Interviewer: The target is endoribonuclease YbeY from an unclassified Parcubacteria group bacterium: MTAFRNLTKQKPPVLAWQKLKNYVLGGKYELSLVLAGDRLLKNLNKRYRKKNKSADILSFSLSKNQGEIFINLKRCRRDLAFFYIHGLLHLKGLSHGVKMKNKEEAIMKKFGIKNYGK

The starting nanobody, numbered sequentially, is: QVQLQESGGGLVQAGGSLRLSCATSTHISSRYVMAWFRQAPGKEREFVAVLLGLGGVTDYANSVKNRFTISRDNAKNTVYLQMNSLKPEDTAVYYCAASRGDITARLPDGYDNWGQGTQVTVSS

Computed backbone of the complex, before any changes:
Amino acid sequence: MTAFRNLTKQKPPVLAWQKLKNYVLGGKYELSLVLAGDRLLKNLNKRYRKKNKSADILSFSLSKNQGEIFINLKRCRRDLAFFYIHGLLHLKGLSHGVKMKNKEEAIMKKFGIKNYGK
Amino acid sequence: QVQLQESGGGLVQAGGSLRLSCATSTHISSRYVMAWFRQAPGKEREFVAVLLGLGGVTDYANSVKNRFTISRDNAKNTVYLQMNSLKPEDTAVYYCAASRGDITARLPDGYDNWGQGTQVTVSS
């Protein structure tokens, strides 16, 4: 199940949020998806990554079947689906690299999602 | 279905502090979002603070940032709003709200469980 939490004043685009989550993480995974702005992502990035700047996306694995994704809607609106898939793959256990990039592209093709900024 | 009851309101002088409590009728699972809203006479209900259930992340209205703190005590099934450096413009009825569904945190629309409210009056 995906619990959607919009902390911004903007409406998110329509996206297959639950279907993508189920495809990557499975139906038993409980995901909290948070759309936020620069201030929250900067604070989280500083607190948990020791960086004093805003981030595009942060993922936190809380247990085997529970996690959170925070997406900076202000910075990521144009490529929201890409950043969401990226976050899902991080929760799945993939690291940055060719394997993750290939899986991102494959998932985007499977779901008919355009990559506008990548 | 969760029942919410606010308490801790009252009359306080400007610069003072109050802590509001929101008792819940049962254990609130980590999937509940908890929030505080307030409504001054003649105004619409406005967002104050939100506490996300999973991960415990908080956010605040700009007007209360650095003065108010939302927190939770799971053992007591209670959510708190610590209000410091109170100003006359903080005078309002304060409402606790909850949602398990999809929400836009700053809007009341997605919150389907509300308390009856507690009055806070800040005198100059």
């Amino acid at each position: 199940m995906t619990a959607f939490r919009n902390l911004t004043k903007q409406k998110p685009p329509v996206l297959a949020w639950q279907k993508l989550k189920n495809y990557v993480l499975g139906g038993k995974y409980e995901l909290s998806l948070v759309l936020a702005g620069d201030r929250l992502l900067k604070n989280l990035n500083k607190r948990y990554r020791k960086k004093n700047k805003s981030a595009d996306i942060l993922s936190f694995s809380l247990s085997k079947n529970q996690g959170e994704i925070f997406i900076n809607l202000k910075r990521c609106r144009r490529d929201l689906a890409f950043f969401y898939i990226h976050g899902l793959l991080h929760l799945k256990g993939l690291s940055h690299g060719v394997k993750m990039k290939n899986k991102e592209e494959a998932i985007m093709k499977k779901f008919g999602i355009k990559n506008y900024g990548k | 279905q969760v029942q919410l009851q606010e308490s801790g309101g009252g009359l306080v002088q400007a610069g003072g502090s109050l802590r509001l409590s929101c008792a819940t009728s049962t254990h609130i699972s980590s999937r509940y979002v908890m929030a505080w809203f307030r409504q001054a006479p003649g105004k619409e209900r406005e967002f104050v603070a939100v506490l996300l259930g999973l991960g415990g992340v908080t956010d605040y209205a700009n007007s209360v940032k650095n003065r108010f703190t939302i927190s939770r005590d799971n053992a007591k099934n209670t959510v708190y709003l610590q209000m410091n450096s109170l100003k006359p413009e903080d005078t309002a009825v304060y409402y606790c709200a909850a949602s398990r569904g999809d929400i836009t945190a700053r809007l009341p629309d997605g919150y389907d469980n509300w308390g009856q409210g507690t009055q806070v009056t800040v005198s100059s």

Designer: All structures and binding outcomes here come from a model, and none is measured.

Interviewer: What does G55F do in the nanobody's CDR2?

Designer: The variant is predicted to bind more tightly. Gly55 only grazes the target, whereas Phe55 rests against the target's Tyr48 and Phe60, probably covering an aromatic patch that glycine leaves bare. This becomes the parent sequence, on which further changes build.

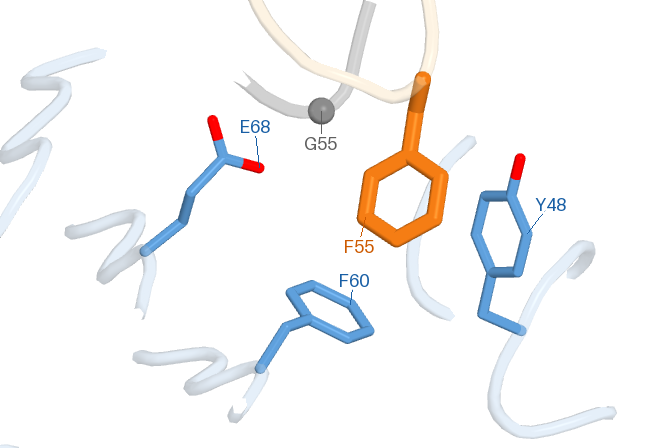
G55F beside target Tyr48, Phe60 and Glu68, with the old side chain gray, the new one orange and target residues blue. Throughout, dashed lines are the polar contacts of just the one model drawn; the description keeps to bonds found in a majority of the models.

Interviewer: And V50W, also in CDR2?

Designer: It is predicted to bind far more weakly, so Val50 stays. Valine just reaches the target's Leu7, and with tryptophan no reliable complex emerges. The large ring may not fit.

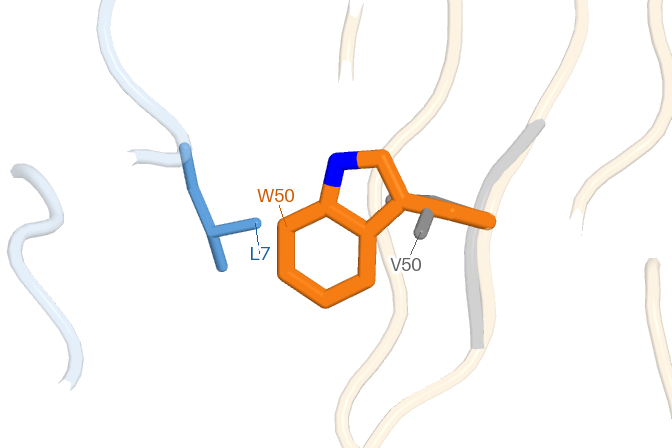
V50W laid onto the earlier design's pose, near target Leu7.

Interviewer: What about G101D in CDR3?

Designer: That variant is predicted to bind much more weakly and is dropped. Gly101 hydrogen-bonds through its backbone to the target's Arg5, while the aspartate version has no dependable placement. The loop may need a shape that glycine adopts most easily.

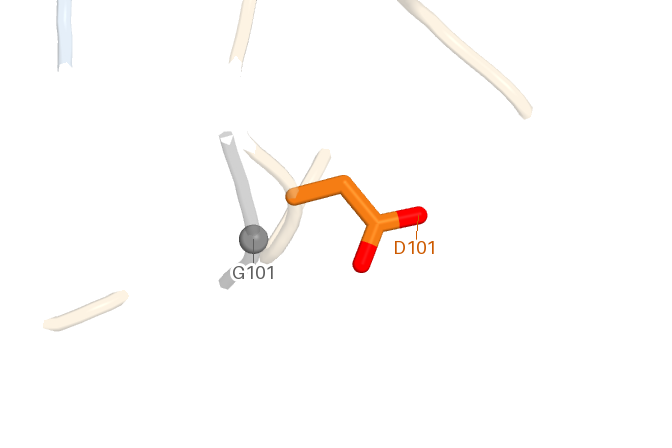
G101D, with no target residue close enough to draw.

Interviewer: Suppose L52D in CDR2 comes with S99F and A105V in CDR3.

Designer: Together they are predicted to bind far more weakly, and none is kept. In the parent sequence, Leu52 lies against the target's Arg5 and Leu7, Ser99 brushes Arg5, and Ala105 pairs backbones with Asn6. The variant's position is uncertain, and no single change can be blamed.

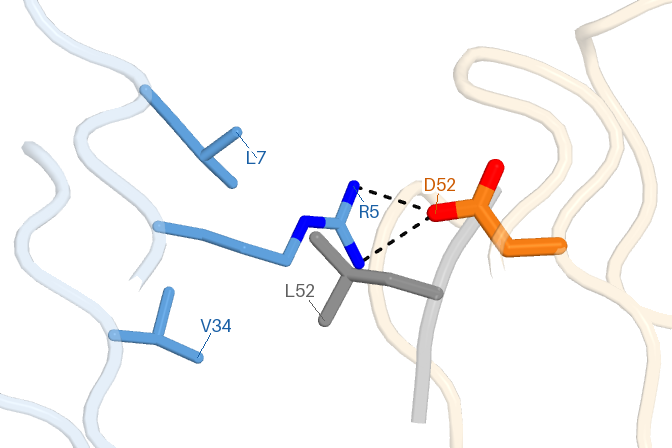
L52D near target Arg5, Leu7 and Val34.

Interviewer: How do F55V, R100D and D102F fare?

Designer: This set is also predicted to bind far more weakly, with no trustworthy arrangement, and is discarded. It removes the Phe55 ring, reverses the charge at Arg100, whose backbone bonds to the target's Arg5, and replaces Asp102, which bonds to the target's Phe4 backbone. Any of these could matter.

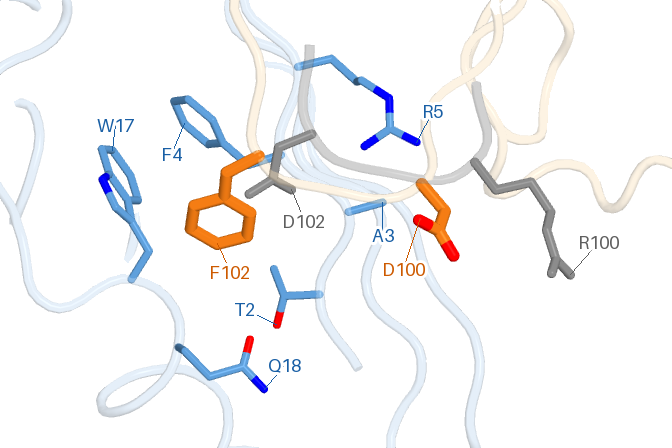
D102F and R100D near target residues including Ala3, Phe4 and Arg5.

Interviewer: And G101A?

Designer: Alanine is predicted to bind much more weakly, again without a convincing complex. Since even a methyl group is poorly tolerated, I infer a need for glycine's flexibility or small size. Gly101 remains.

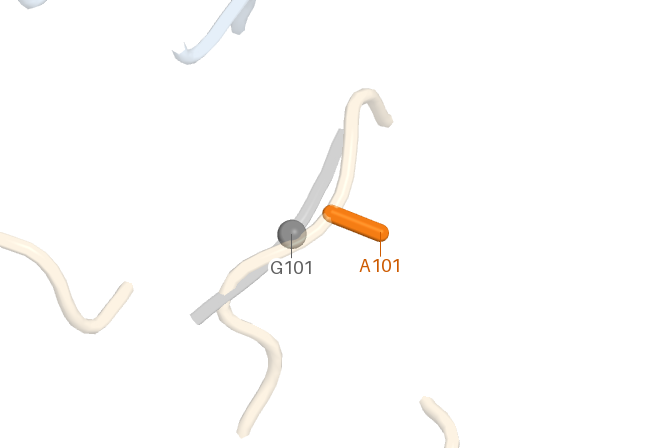
G101A, with no target residue within drawing range.

Interviewer: What happens with L52A alone?

Designer: It is predicted to bind more weakly and is set aside. Alanine offers less surface to the target's Arg5 and Leu7, which may matter in this parent sequence, though the variant cannot be placed reliably.

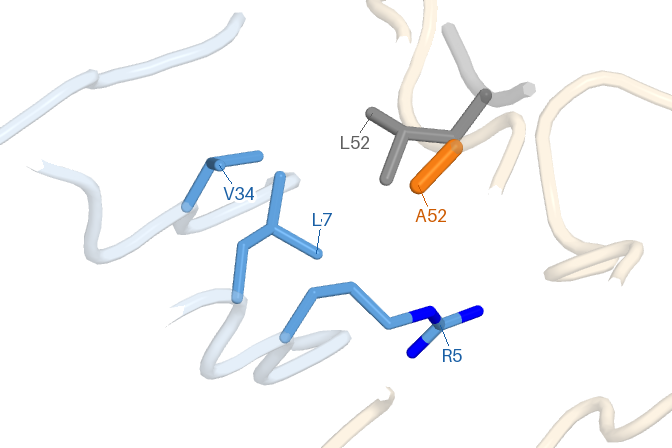
L52A near target Arg5, Leu7 and Val34.

Interviewer: What about L54S in CDR2?

Designer: Serine is predicted to bind more tightly. Like leucine, it touches the target's Leu62, but it adds side-chain and backbone hydrogen bonds to the target's Glu68. Engaging that polar residue plausibly explains the gain, and Ser54 joins the parent sequence.

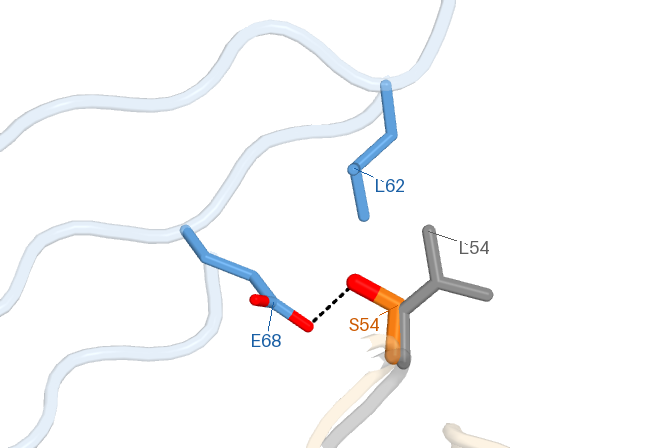
L54S beside target Leu62 and Glu68.

Interviewer: How does the combination of L52A, S54M and F55L do?

Designer: It is predicted to bind more tightly, and all three carry forward. Met54 gives up serine's side-chain bond but keeps the backbone one, and spreads across the target's Glu30, Ser32, Leu62 and Glu68. Leu55 contacts the target's Phe60 and Phe70 and adds a backbone bond to Glu68. Ala52 barely reaches the target. Since L52A alone is unfavorable, its neighbors may compensate, or let the loop sit differently.

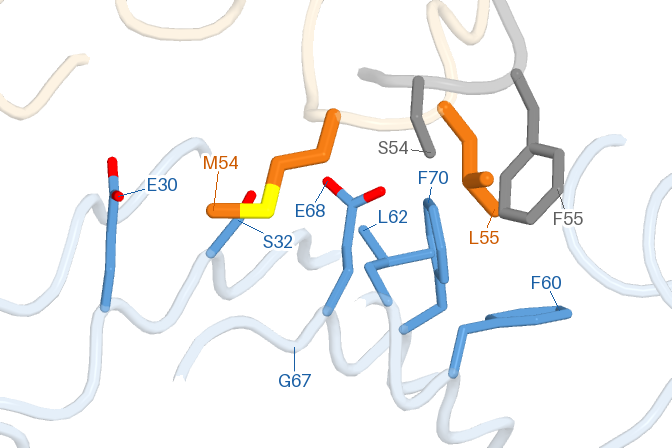
S54M and F55L among target residues including Glu30, Ser32, Phe60, Leu62, Glu68 and Phe70.

Interviewer: Take V33T in CDR1, V57I in CDR2 and R106G in CDR3.

Designer: That variant is predicted to bind far more weakly, so the parent sequence stands. Thr33 gains a hydrogen bond to the target's Arg5, and Ile57 trades the target's Leu44 for Leu7. Gly106 loses arginine's hold on the target's Leu7, Thr8 and Lys9, a plausible cost, though not isolated here.

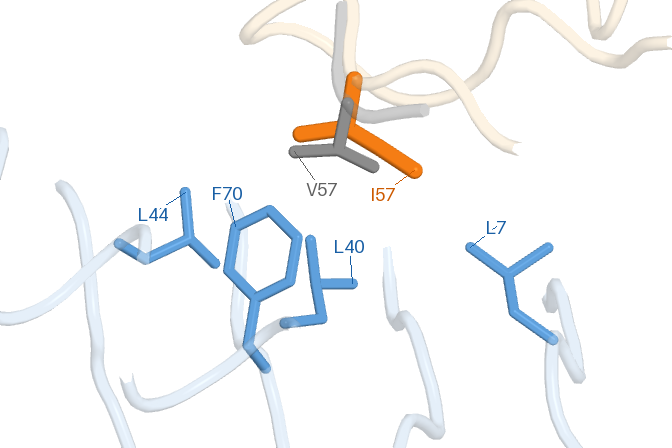
V57I near target Leu7, Leu40, Leu44 and Phe70.

Interviewer: And V33T with T104Q and R106L?

Designer: This trio is predicted to bind more tightly and becomes the parent sequence. Thr33 again bonds to the target's Arg5. Where Thr104 hardly touches, the longer Gln104 hydrogen-bonds to the target's Asn6 and the Thr8 backbone. Leu106 loses arginine's hydrogen bond but lies along the target's Leu7, Thr8 and Lys9. The nanobody's Ser30 gains a backbone bond to Arg5, while Arg100 and Gly101 lose theirs. No one change can claim the credit.

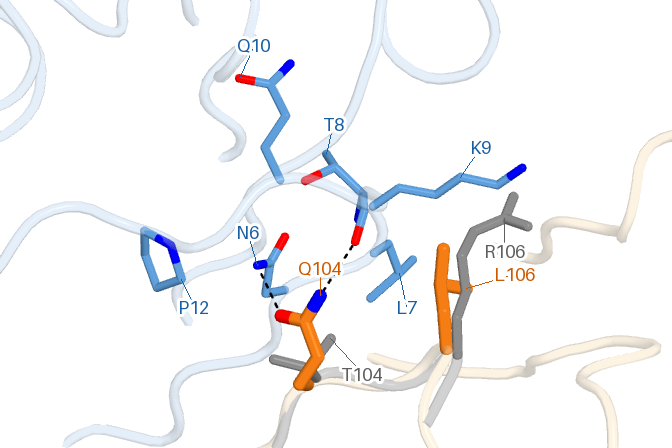
R106L and T104Q along target residues including Asn6, Leu7, Thr8 and Lys9.

Interviewer: What comes of R31Y in CDR1, with L55F and D102I?

Designer: They are predicted to bind much more weakly and are not kept. Tyr31 gains packing but forfeits arginine's salt bridge to the target's Glu30, and Ile102 loses aspartate's bond to the target's Phe4 backbone. Phe55 makes the same contacts as leucine, so I suspect the lost polar interactions.

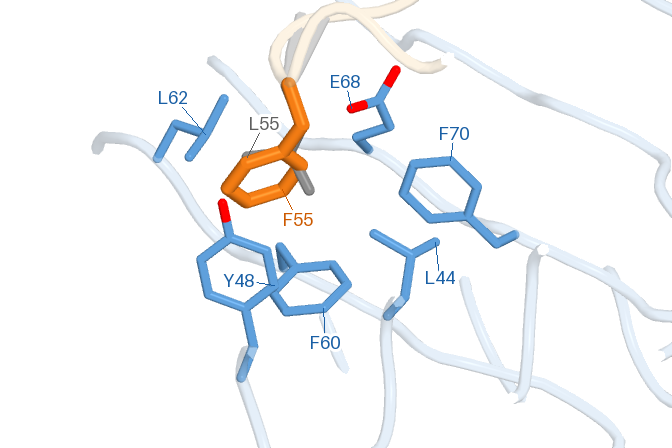
L55F near target residues including Tyr48, Phe60, Glu68 and Phe70.

Interviewer: What does D102F do by itself?

Designer: It is predicted to bind far more weakly, so Asp102 stays. The nanobody takes a different pose, with Phe102 away from the target's Phe4 and against Ser32, Leu62, Gly67 and Glu68. Aspartate's hydrogen bond may help hold CDR3 in place.

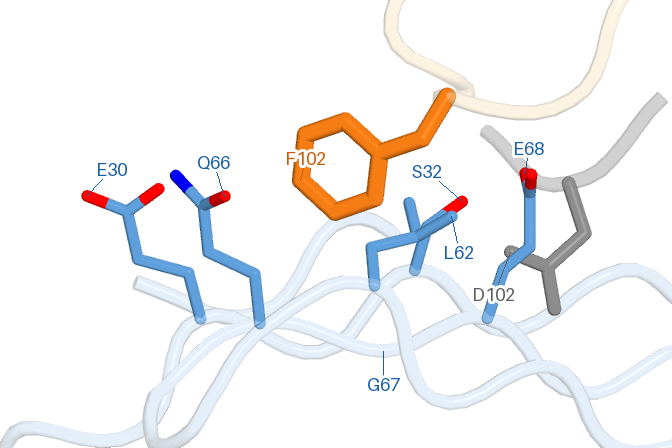
D102F near target Ser32, Leu62, Gly67 and Glu68, with the old binder laid onto the new pose.

Interviewer: How about V57T, D102E and L106G?

Designer: The combination is predicted to bind much more weakly and is dropped. Thr57 loses the target's Leu44, and Gly106 has no lasting contact. Glu102 keeps the charge and still touches the target's Phe4, but misses the hydrogen bond, perhaps because it is too long. Each loss could contribute.

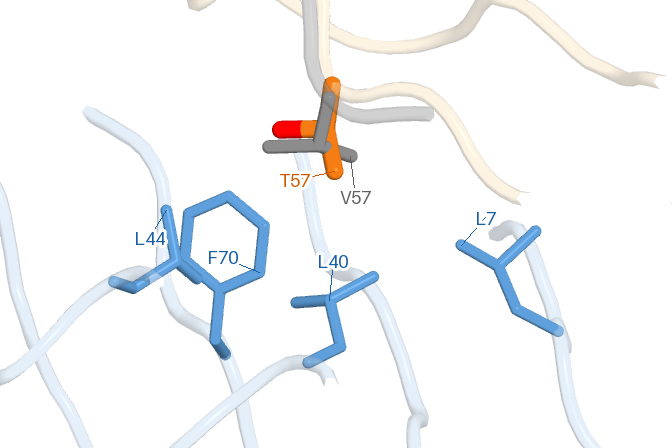
V57T near target Leu7, Leu40, Leu44 and Phe70.

Interviewer: And D102H?

Designer: Histidine is predicted to bind far more weakly, leaving the parent sequence unchanged. The pose shifts, His102 moves to the target's Leu62 and Glu68, and the nanobody's Asp59 and Tyr60 lose their bonds to the target's Arg39. Apparently, a polar side chain is not enough to replace aspartate.

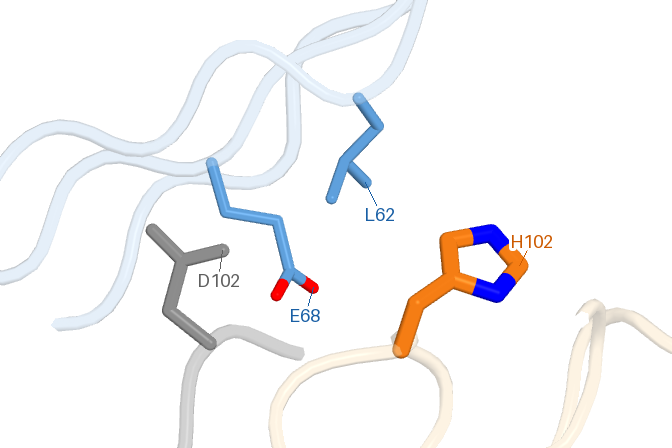
D102H near target Leu62 and Glu68, with the old binder laid onto the new pose.

Interviewer: What about Y32F in CDR1, with A52Y and V57A?

Designer: These are predicted to bind far more weakly and are rejected. Tyr32 and Ala52 only skim the target's Arg5, while Val57 nestles against its Leu40, Leu44 and Phe70. Crowding at 52 or lost packing at 57 could matter, but the model finds no clear complex to explain it.

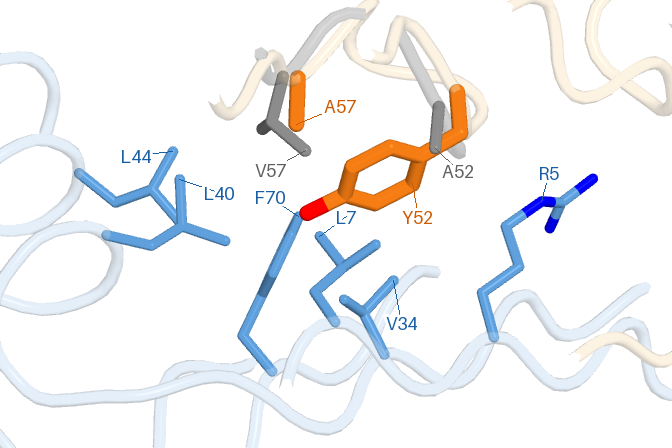
A52Y and V57A near target Arg5, Leu7, Val34, Leu40, Leu44 and Phe70.

Interviewer: Which design comes out best overall?

Designer: The one carrying V33T, L52A, L54M, G55L, T104Q and R106L. It is predicted to bind far more tightly than the start, with a confidently modelled interface: QVQLQESGGGLVQAGGSLRLSCATSTHISSRYTMAWFRQAPGKEREFVAVLAGMLGVTDYANSVKNRFTISRDNAKNTVYLQMNSLKPEDTAVYYCAASRGDIQALLPDGYDNWGQGTQVTVSS

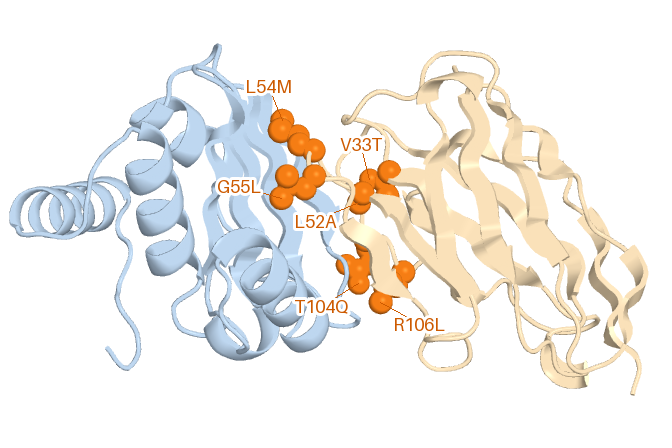
The final complex, with the target pale blue, the binder pale orange and side chains that differ from the start as orange spheres.

Interviewer: So what does this target want from a binder?

Designer: The predictions favor a CDR3 running along the target's Phe4 to Lys9, with Ile103 and Ala105 pairing backbone to backbone. Single changes support glycine at 101 and aspartate at 102. Combined changes suggest a polar side chain at 104 reaching the target's Asn6, and a substantial one at 106.

In CDR2, they favor hydrophobic residues at 55 and 57 against the target's Leu40, Leu44, Tyr48, Phe60 and Phe70, with serine or methionine at 54 engaging its Glu68. Around the edges, the best design pairs its Arg31, Thr33 and Asp59 with the target's Glu30, Arg5 and Arg39, respectively.

The predictions argue against tryptophan at 50, replacing Gly101 or Asp102, and, less certainly, glycine at 106. Alanine at 52 is favored only alongside changes at 54 and 55.